# Redesigning a nanobody against phthalate dioxygenase reductase

The target is the FAD-binding FR-type domain of phthalate dioxygenase reductase from *Burkholderia cepacia*.

Target sequence: DGFLRLKIASKEKIARDIWSFELTDPQGAPLPPFEAGANLTVAVPNGSRRTYSLCNDSQERNRYVIAVKRDSNGRGGSISFIDDTSEGDAVEVSLPRNEFPLD

Starting nanobody: EVQLVESGGGVVQPGGSLRLSCAASGFTFSLYFMYWYRQAAGIERELIASISFIGGTGYVKSVKGRFTISRDNSENTMYLQMNSLRAEDTGLYYCAKREFPFAEGYDEDNPLHLYWGQGTLVTVSS

Here is the predicted structure of the unmutated complex.
């Protein structure tokens, strides 16, 4: 349940209003593994937390990839994450969680 | 309207293979994470495999190495290739999509919900 301090290794606009973030260990170490349906909770610069599903292949041990749509939902967490970060910045994220709520 | 239609289930011997398909309509398929779940009699549905909008895959330990999830965005179809089937793989297999596209964040105020298909039955018996 702890948070990891990762580096934004890549931040790329991949579509209108959508950015891709590649997160890596600052020292290049392998990251905790993840399984089907994994998600990551990100502590964004404005102090809020948002959860995103991991986009990259689970066999990769060196990065987490999330895609973030810039929108004003909630407390502006996605806007803060996109507008207030740069490549090279540190970001705190949860360990991957492999669960979805079912209705 | 969103529709997810699974097919390809059937009866197979242990060690055999099946390929499941999920035909999707009513939404822009390429923008969504897709999932396979299964449900054995008397227990809750369990997530077994996921595929992101860009093709990144994940599996639970019980199927890793035996099952392969894939997608064809031009056909609006997701697949599950199941090899080395075992009796414990018997169950109803469901296709699922997220309510919202790949890049939507979620939290306690905006939780993640899934849409489900009808399921296709897989029976592994000797």
């Amino acid at each position: 349940d702890g948070f990891l301090r990762l580096k934004i290794a890549s931040k790329e606009k991949i579509a209108r209003d959508i950015w891709s973030f590649e997160l890596t260990d600052p020292q290049g170490a392998p990251l905790p593994p993840f399984e089907a349906g994994a998600n990551l909770t990100v502590a964004v610069p404005n102090g809020s937390r948002r959860t995103y599903s991991l986009c990259n292949d689970s066999q990769e041990r060196n990065r987490y990839v999330i895609a973030v749509k810039r929108d004003s939902n909630g407390r502006g967490g996605s806007i803060s994450f996109i507008d207030d970060t740069s490549e090279g910045d540190a970001v705190e994220v949860s360990l991957p969680r492999n669960e979805f709520p079912l209705d | 309207e969103v529709q997810l239609v699974e097919s390809g289930g059937g009866v197979v011997q242990p060690g055999g293979s099946l390929r499941l398909s999920c035909a999707a309509s009513g939404f822009t398929f390429s923008l969504y994470f897709m999932y396979w779940y299964r449900q054995a009699a008397g227990i809750e549905r369990e997530l077994i495999a996921s595929i992101s909008f860009i093709g990144g895959t994940g599996y639970v330990k019980s199927v890793k190495g035996r099952f392969t999830i894939s997608r064809d965005n031009s056909e609006n179809t997701m697949y599950l290739q199941m090899n080395s089937l075992r009796a414990e793989d018997t169950g109803l297999y469901y296709c699922a999509k997220r309510e919202f596209p790949f890049a939507e964040g979620y939290d306690e105020d905006n939780p993640l919900h899934l849409y489900w298909g009808q399921g296709t039955l897989v029976t592994v018996s000797s």

Residues are numbered sequentially along each chain, not by an antibody scheme. Every structure and binding outcome here is a computed prediction, with no laboratory measurement behind it.

## The site

The site centres on the target strand from Arg50 to Ser53 and the loop that continues to Ser58. Of the nanobody's three binding loops, CDR1 meets the end of this strand, and CDR2 follows the loop and reaches target Ala36 and Gly37. CDR3 engages the strand along with target Ile18 and Ala67 to Lys69. Framework residues help cover the target's hydrophobic stretch from Phe100 to Leu102.

Each round modifies the reference, the best design so far, and is compared with it.

## Round 1: serine 52 to asparagine, alanine 103 to glycine, tyrosine 106 to valine

Predicted affinity falls sharply with these substitutions, and the starting design remains the reference. There, binder Ser52 hydrogen-bonds to the backbone of target Cys55, binder Ala103 nestles against target Ala67 to Lys69, and binder Tyr106 lies along target Thr51. The variant cannot be placed reliably, so its contacts cannot show which change is responsible.

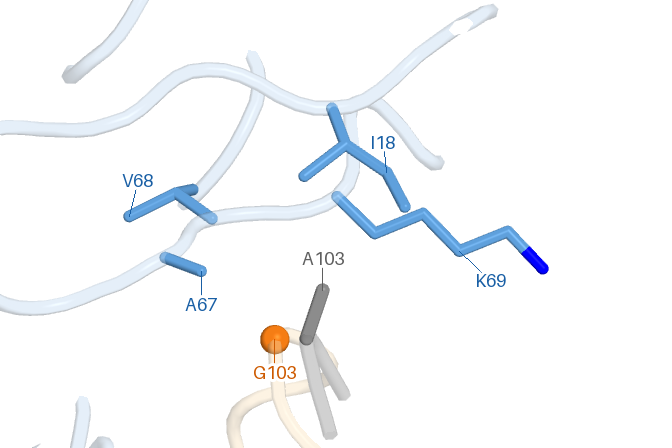
Alanine 103 to glycine, with the old side chain gray, the new residue orange, and target Ile18, Ala67, Val68 and Lys69 blue. Dashes in these pictures mark polar contacts in a single prediction; the description keeps to bonds found in a majority of the models.

## Round 2: phenylalanine 33 to alanine, tyrosine 59 to valine

Computed binding goes down steeply, and the pair is discarded. Binder Phe33 covers target Ser53, Leu54 and Cys55, whereas alanine makes no lasting contact. Binder Tyr59 shares a backbone hydrogen bond with target Ala36, which valine only brushes. Either loss could explain the drop.

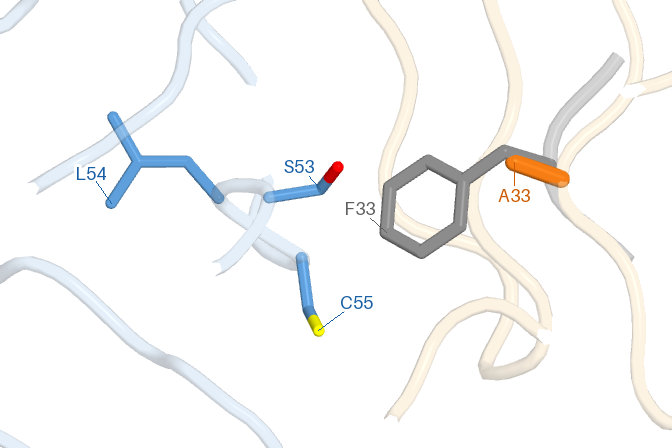
Phenylalanine 33 to alanine, beside target Ser53, Leu54 and Cys55.

## Round 3: phenylalanine 33 to glutamine, histidine 113 to isoleucine

The result is a large fall in predicted affinity, so the reference stands. Binder Gln33 only grazes target Gly37, Ser53 and Leu54, while binder position 113 has no stable contact before or after. Suspicion rests on the lost ring, whose broad nonpolar face a flexible amide replaces poorly.

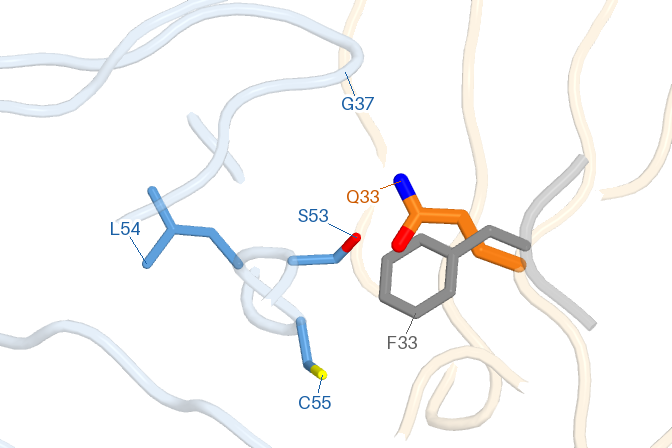
Phenylalanine 33 to glutamine, with target Gly37, Ser53, Leu54 and Cys55.

## Round 4: phenylalanine 53 to leucine

Computed binding goes down with leucine, which is not kept. Binder Phe53 touches target Cys55 and Ala67, but leucine retains only Ala67. Hydrogen bonds from binder Ser50 to target Gly37 and binder Arg98 to target Ser53 also disappear. A flat ring may help seat CDR2 against the target loop.

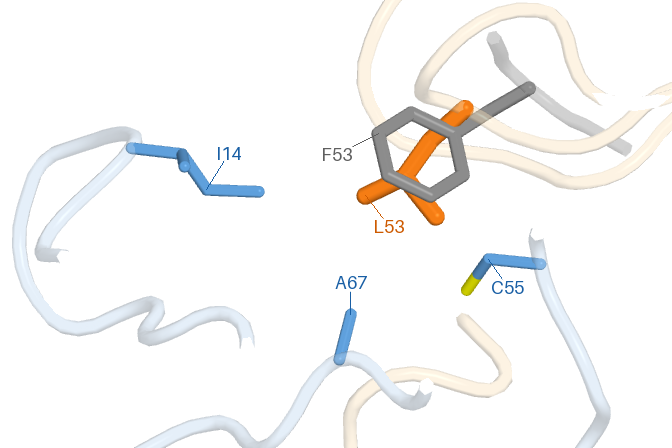
Phenylalanine 53 to leucine, near target Ile14, Cys55 and Ala67.

## Round 5: serine 52 to asparagine, phenylalanine 53 to isoleucine, alanine 103 to glycine

This combination sends predicted affinity far down and is dropped. No dependable complex emerges. Binder Ser52 and Phe53 both meet target Cys55 in the reference, so disruption there is plausible, though the glycine cannot yet be cleared.

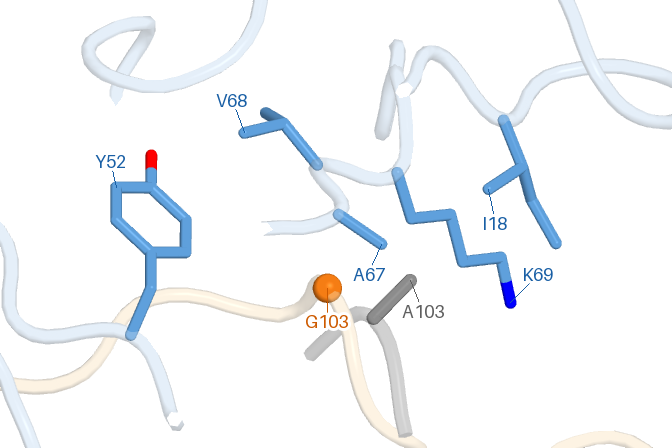
Alanine 103 to glycine, among target Ile18, Tyr52 and Ala67 to Lys69.

## Round 6: threonine 57 to histidine, glutamate 104 to glutamine

Computed binding holds about level, and the reference stays. Binder His57 reproduces threonine's hydrogen bonds to target Asp57 and Ser58, most of which use the binder's backbone. Binder Gln104 gives up a salt bridge to target Lys69 but also removes a negative charge near target Asp71, and these effects may cancel.

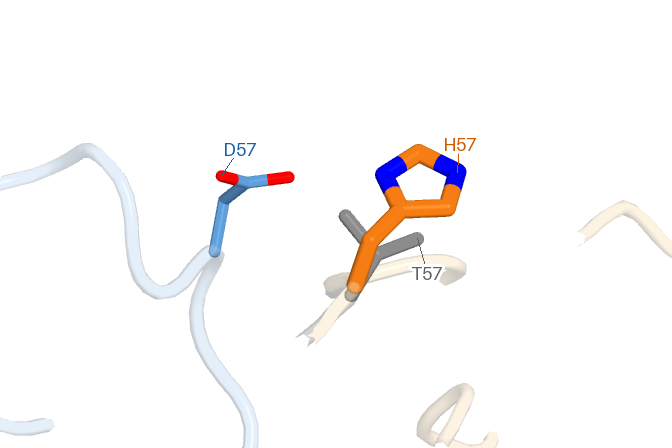
Threonine 57 to histidine, next to target Asp57.

## Round 7: aspartate 107 to tyrosine

Tyrosine leaves predicted affinity essentially unchanged and is not adopted. Binder Asp107 forms a salt bridge with target Arg50. The ring instead lies against target Arg50 and Arg75, with a hydrogen bond to the latter's backbone. Arginine pairs well with both acids and aromatic rings, so this looks like an even trade.

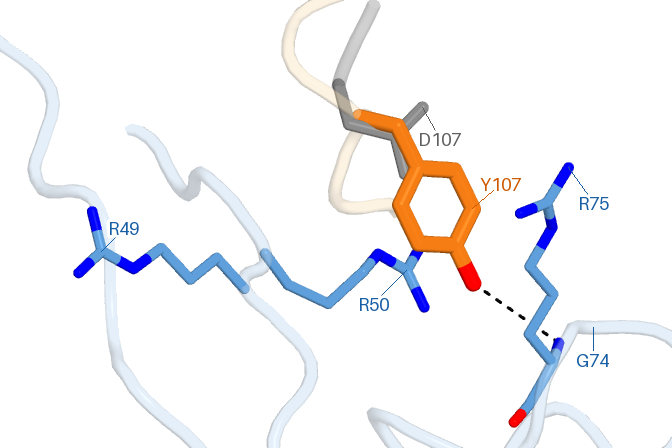
Aspartate 107 to tyrosine, with target Arg49, Arg50, Gly74 and Arg75.

## Round 8: threonine 57 to alanine, glutamate 104 to serine

Computed binding goes up, and this design becomes the reference. Binder Ala57 loses the side-chain hydrogen bond to target Asp57 but keeps its backbone bonds to target Asp57 and Ser58. Binder Ser104 sheds both the attraction to target Lys69 and the repulsion from target Asp71, while binder Ala103 gains contact with target Ile18. Smaller side chains may let the loops settle, but round 6 shows similar shifts without benefit, so the contacts explain the gain incompletely.

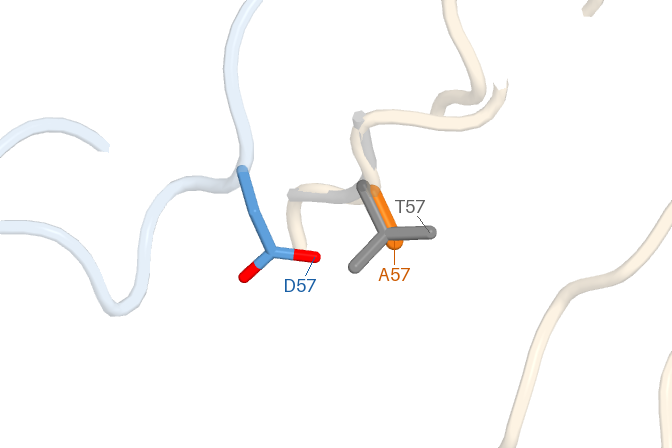
Threonine 57 to alanine, beside target Asp57.

## Round 9: histidine 113 to lysine

Predicted affinity rises slightly, and lysine is carried forward. In the current reference, binder His113 touches and hydrogen-bonds to target Asp103, which lysine hardly reaches. The direct contacts do not explain the gain, although longer-range attraction between opposite charges might.

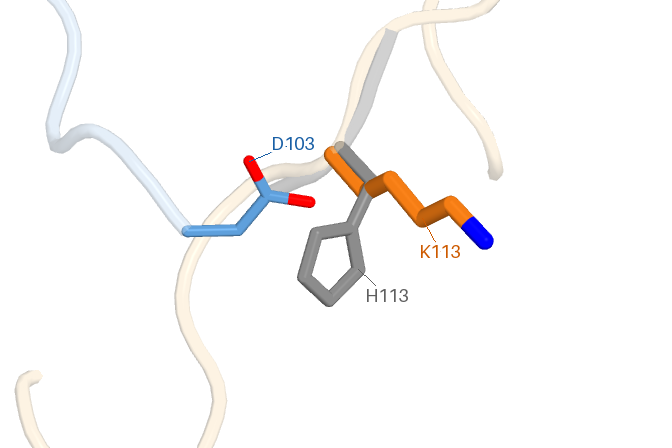
Histidine 113 to lysine, near target Asp103.

## Round 10: alanine 103 to leucine, tyrosine 106 to histidine

Computed binding goes down, so neither substitution is kept. Binder Ala103 fits against target Ile18 and Ala67 to Lys69; leucine loses that fit and the backbone bond to Lys69. Binder His106 keeps the backbone bond to target Thr51, but trades the hydrogen bonds tyrosine now makes with target Asn39 and Ser53 for bonds to target Arg50. CDR3 appears to shift, and either change could be the cause.

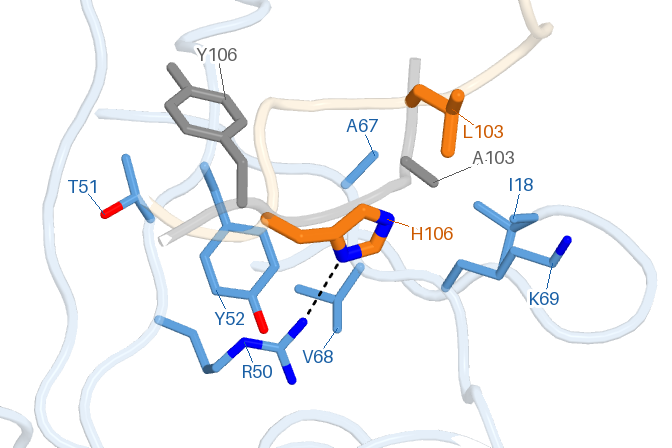
Tyrosine 106 to histidine and alanine 103 to leucine, with target Ile18, Arg50 to Tyr52 and Ala67 to Lys69.

## Round 11: phenylalanine 53 to histidine, phenylalanine 100 to alanine, alanine 103 to glycine

Predicted affinity rises, and all three substitutions enter the reference. Binder His53 keeps a ring against target Cys55. Binder position 100 makes no persistent contact in either form, and binder Gly103 keeps the backbone bond to target Lys69 while giving up alanine's packing. Framework Leu47 newly meets target Phe100, but no single substitution can be credited. Glycine 103 is evidently tolerated here, which points toward asparagine 52 in rounds 1 and 5.

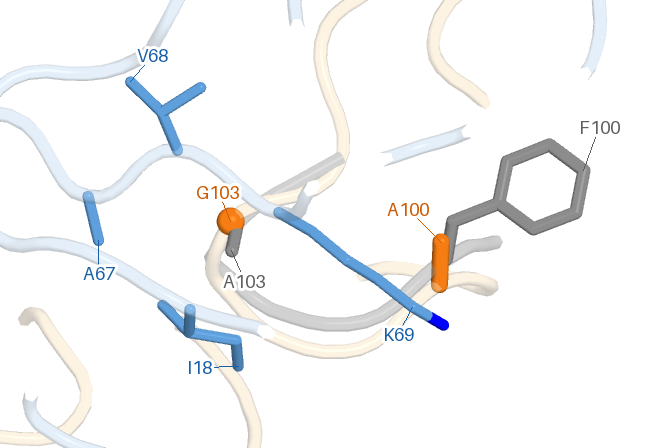
Alanine 103 to glycine and phenylalanine 100 to alanine, with target Ile18 and Ala67 to Lys69.

## Round 12: phenylalanine 33 to leucine, tyrosine 106 to isoleucine

Computed binding scarcely moves, and the reference is retained. Binder Leu33 only skims target Ser53, losing most of the ring's contact. Binder Ile106 lets go of target Asn39 but preserves the packing and backbone bond with target Thr51. Leucine may supply hydrophobic bulk that alanine and glutamine lack, though its sparse contacts do not show why it is tolerated.

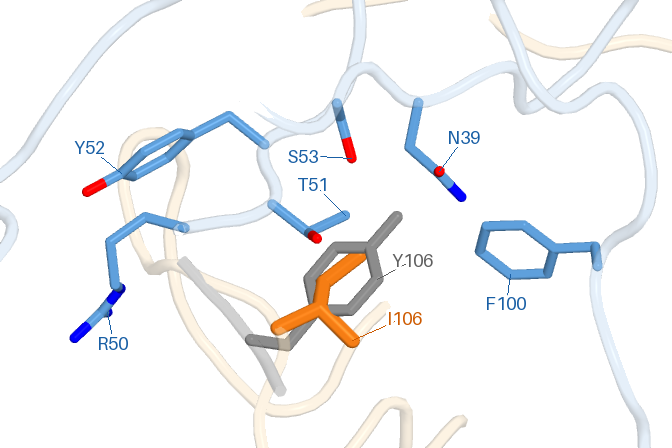
Tyrosine 106 to isoleucine, among target Asn39, Arg50 to Ser53 and Phe100.

## Round 13: isoleucine 54 to alanine, tyrosine 106 to valine

There is no clear change in predicted affinity, and the pair is set aside. Binder Ala54 loses isoleucine's contact with target Cys55. Binder Val106 leaves target Asn39, touches target Pro101 and still bonds to the Thr51 backbone. Neither original side chain seems essential.

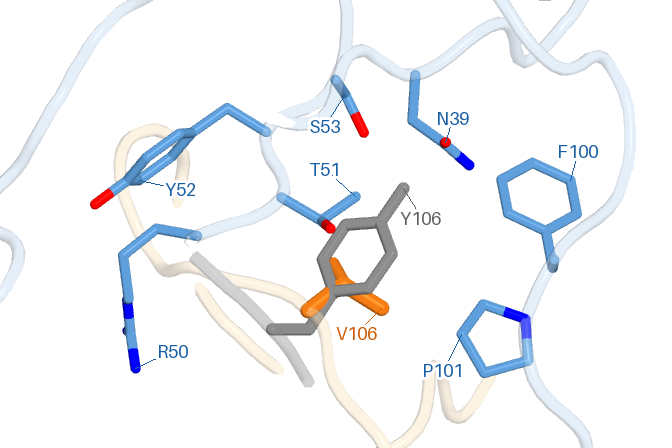
Tyrosine 106 to valine, near target Asn39, Thr51, Phe100 and Pro101.

## Round 14: alanine 57 to threonine, arginine 98 to glycine

Computed binding stays about the same, as does the choice of reference. Binder Thr57 regains its side-chain hydrogen bond to target Asp57, while binder Gly98 loses arginine's bond to target Ser53. These may offset each other, or both may be worth little where water competes for polar groups.

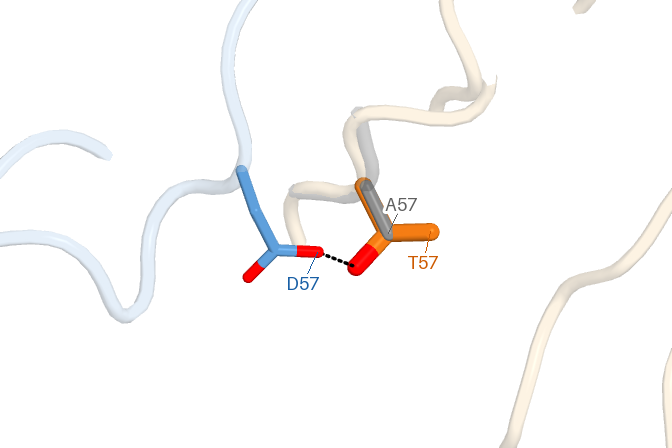
Alanine 57 to threonine, next to target Asp57.

## Round 15: serine 52 to asparagine, alanine 57 to threonine, tyrosine 106 to valine

Predicted affinity falls a long way, and the variant is rejected. Its position on the target is too uncertain to read contacts. Binder Thr57 and Val106 each appear in a neutral round, so the likeliest cause is replacing binder Ser52 where it meets target Cys55.

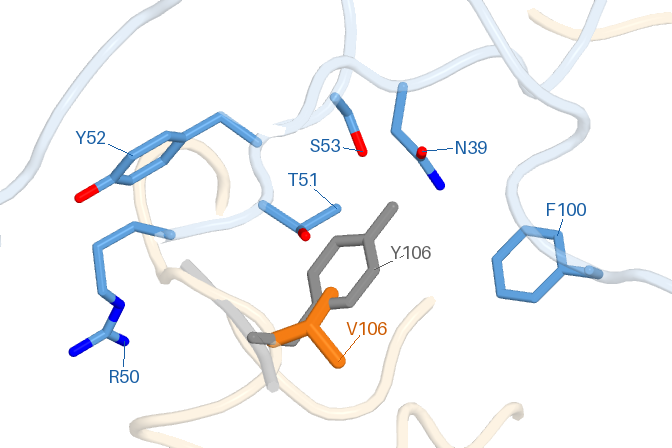
Tyrosine 106 to valine, with target Asn39, Arg50 to Ser53 and Phe100.

## Round 16: serine 52 to asparagine, alanine 57 to threonine, glycine 103 to alanine

Computed binding goes down heavily, leaving the reference in place. Binder Ala103 recovers its earlier packing, and binder Thr57 bonds only to target Ser58. Binder Asn52 still hydrogen-bonds to target Cys55 but no longer fits snugly against it. Binder Ile54 also leaves Cys55, and binder Leu47 and Tyr59 lose target Ala36. The larger asparagine, common to four severe drops but never tested alone, may push CDR2 away.

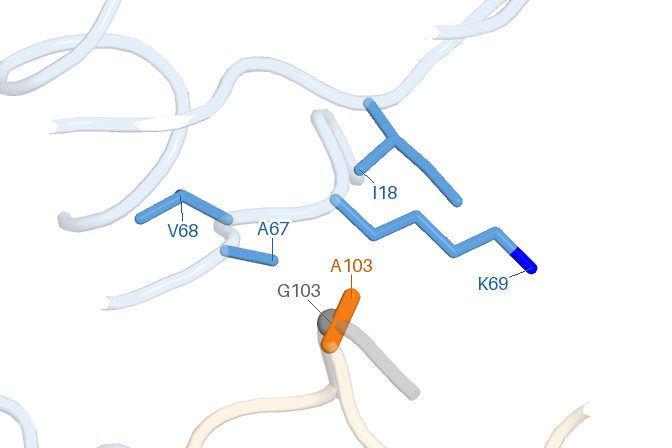
Glycine 103 to alanine, beside target Ile18 and Ala67 to Lys69.

## Round 17: glycine 103 to tryptophan

Predicted affinity is about level with tryptophan, so glycine stays. Binder Trp103 keeps the backbone bond to target Lys69 and adds packing there and on target Ile18 and Ala67. Losses elsewhere, including binder Phe102's contact with Ile18, may offset this. Size alone is therefore unlikely to explain leucine's lost contacts in round 10.

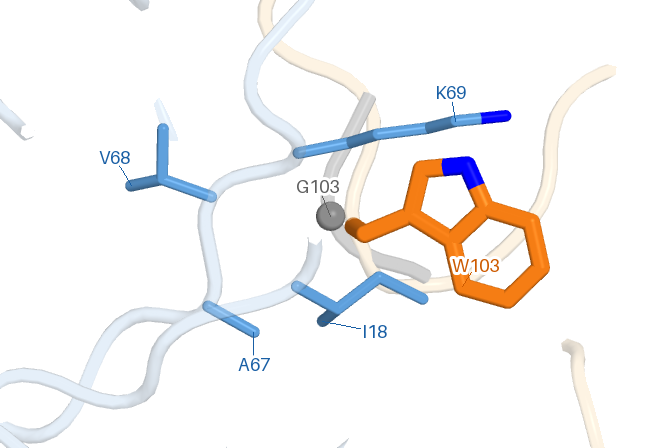
Glycine 103 to tryptophan, with target Ile18 and Ala67 to Lys69.

## Round 18: phenylalanine 33 to valine, glycine 56 to serine, glycine 103 to glutamate

A steep fall in computed binding rules this set out. With no trustworthy complex, the reasons are tentative. Binder Val33 may be too short to cover target Ser53 to Cys55, and serine may restrict the CDR2 backbone. Binder Glu103 would bring charge near the nonpolar target Ile18 and Ala67.

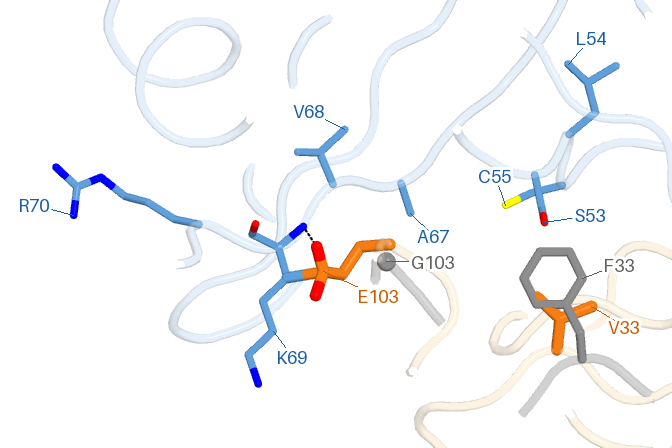
Glycine 103 to glutamate and phenylalanine 33 to valine, with target Ser53 to Cys55 and Ala67 to Arg70.

## Round 19: serine 50 to leucine, proline 111 to phenylalanine

Predicted affinity falls greatly, and neither change is kept. The variant has no reliable placement. In the reference, binder Ser50 sits against target Ala36 and hydrogen-bonds to the Gly37 backbone, where leucine would add bulk and remove the hydroxyl. Binder Pro111 has no regular target contact, but replacing it could reshape CDR3.

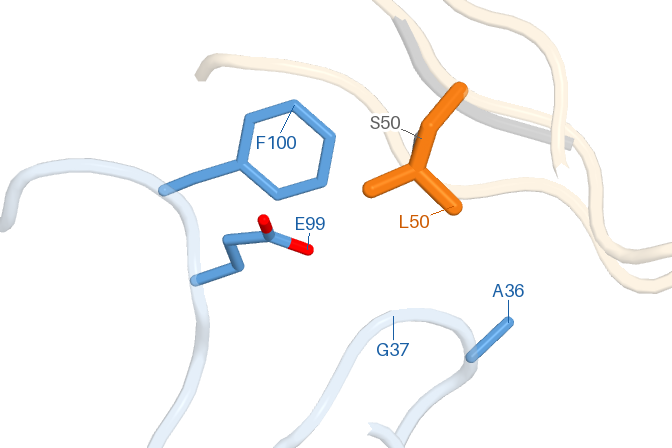
Serine 50 to leucine, with the old binder laid onto the new pose, near target Ala36, Gly37, Glu99 and Phe100.

## The resulting design

The best design is the one from round 11: EVQLVESGGGVVQPGGSLRLSCAASGFTFSLYFMYWYRQAAGIERELIASISHIGGAGYVKSVKGRFTISRDNSENTMYLQMNSLRAEDTGLYYCAKREAPFGSGYDEDNPLKLYWGQGTLVTVSS

It carries phenylalanine 53 to histidine, threonine 57 to alanine, phenylalanine 100 to alanine, alanine 103 to glycine, glutamate 104 to serine and histidine 113 to lysine. Its computed binding is far above that of the start, and its interface is predicted with confidence.

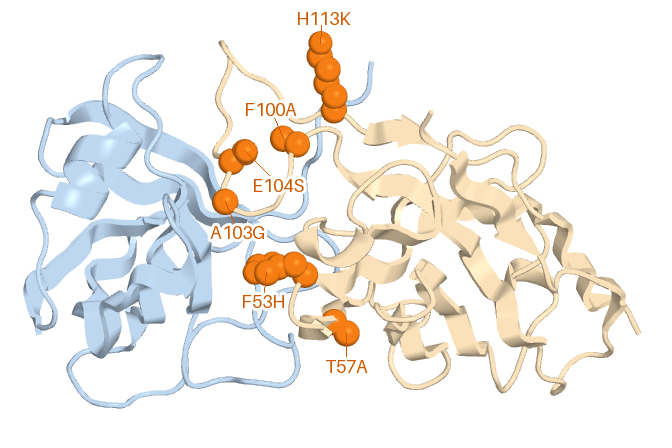
The final complex, with the target pale blue, the binder pale orange and the side chains that differ from the start as orange spheres.

## What this target wants from a binder

The predictions favor a close fit around target Ala36, Gly37 and Ser53 to Cys55. That means small serines at binder positions 50 and 52, able to bond to the target backbone, with the stronger evidence at 52. Binder position 33 suits a sizeable hydrophobic residue, phenylalanine or leucine, and position 53 a ring, histidine or phenylalanine.

Backbone hydrogen bonds carry much of the rest, joining binder positions 57, 59, 103 and 106 to target Ser58, Ala36, Lys69 and Thr51 respectively. Several of these binder positions accept varied side chains: alanine, threonine or histidine at 57; glycine, alanine or tryptophan at 103; and tyrosine, isoleucine or valine at 106. The favored design also keeps tyrosine at 59 and has a small neutral residue at 104 and lysine at 113.

In the binder, the predictions argue most consistently against asparagine at 52, and directly against leucine at 53. Alanine, valine or glutamine at 33, leucine at 50, valine at 59, leucine or glutamate at 103 and histidine at 106 also deserve caution, although each is seen only alongside other substitutions.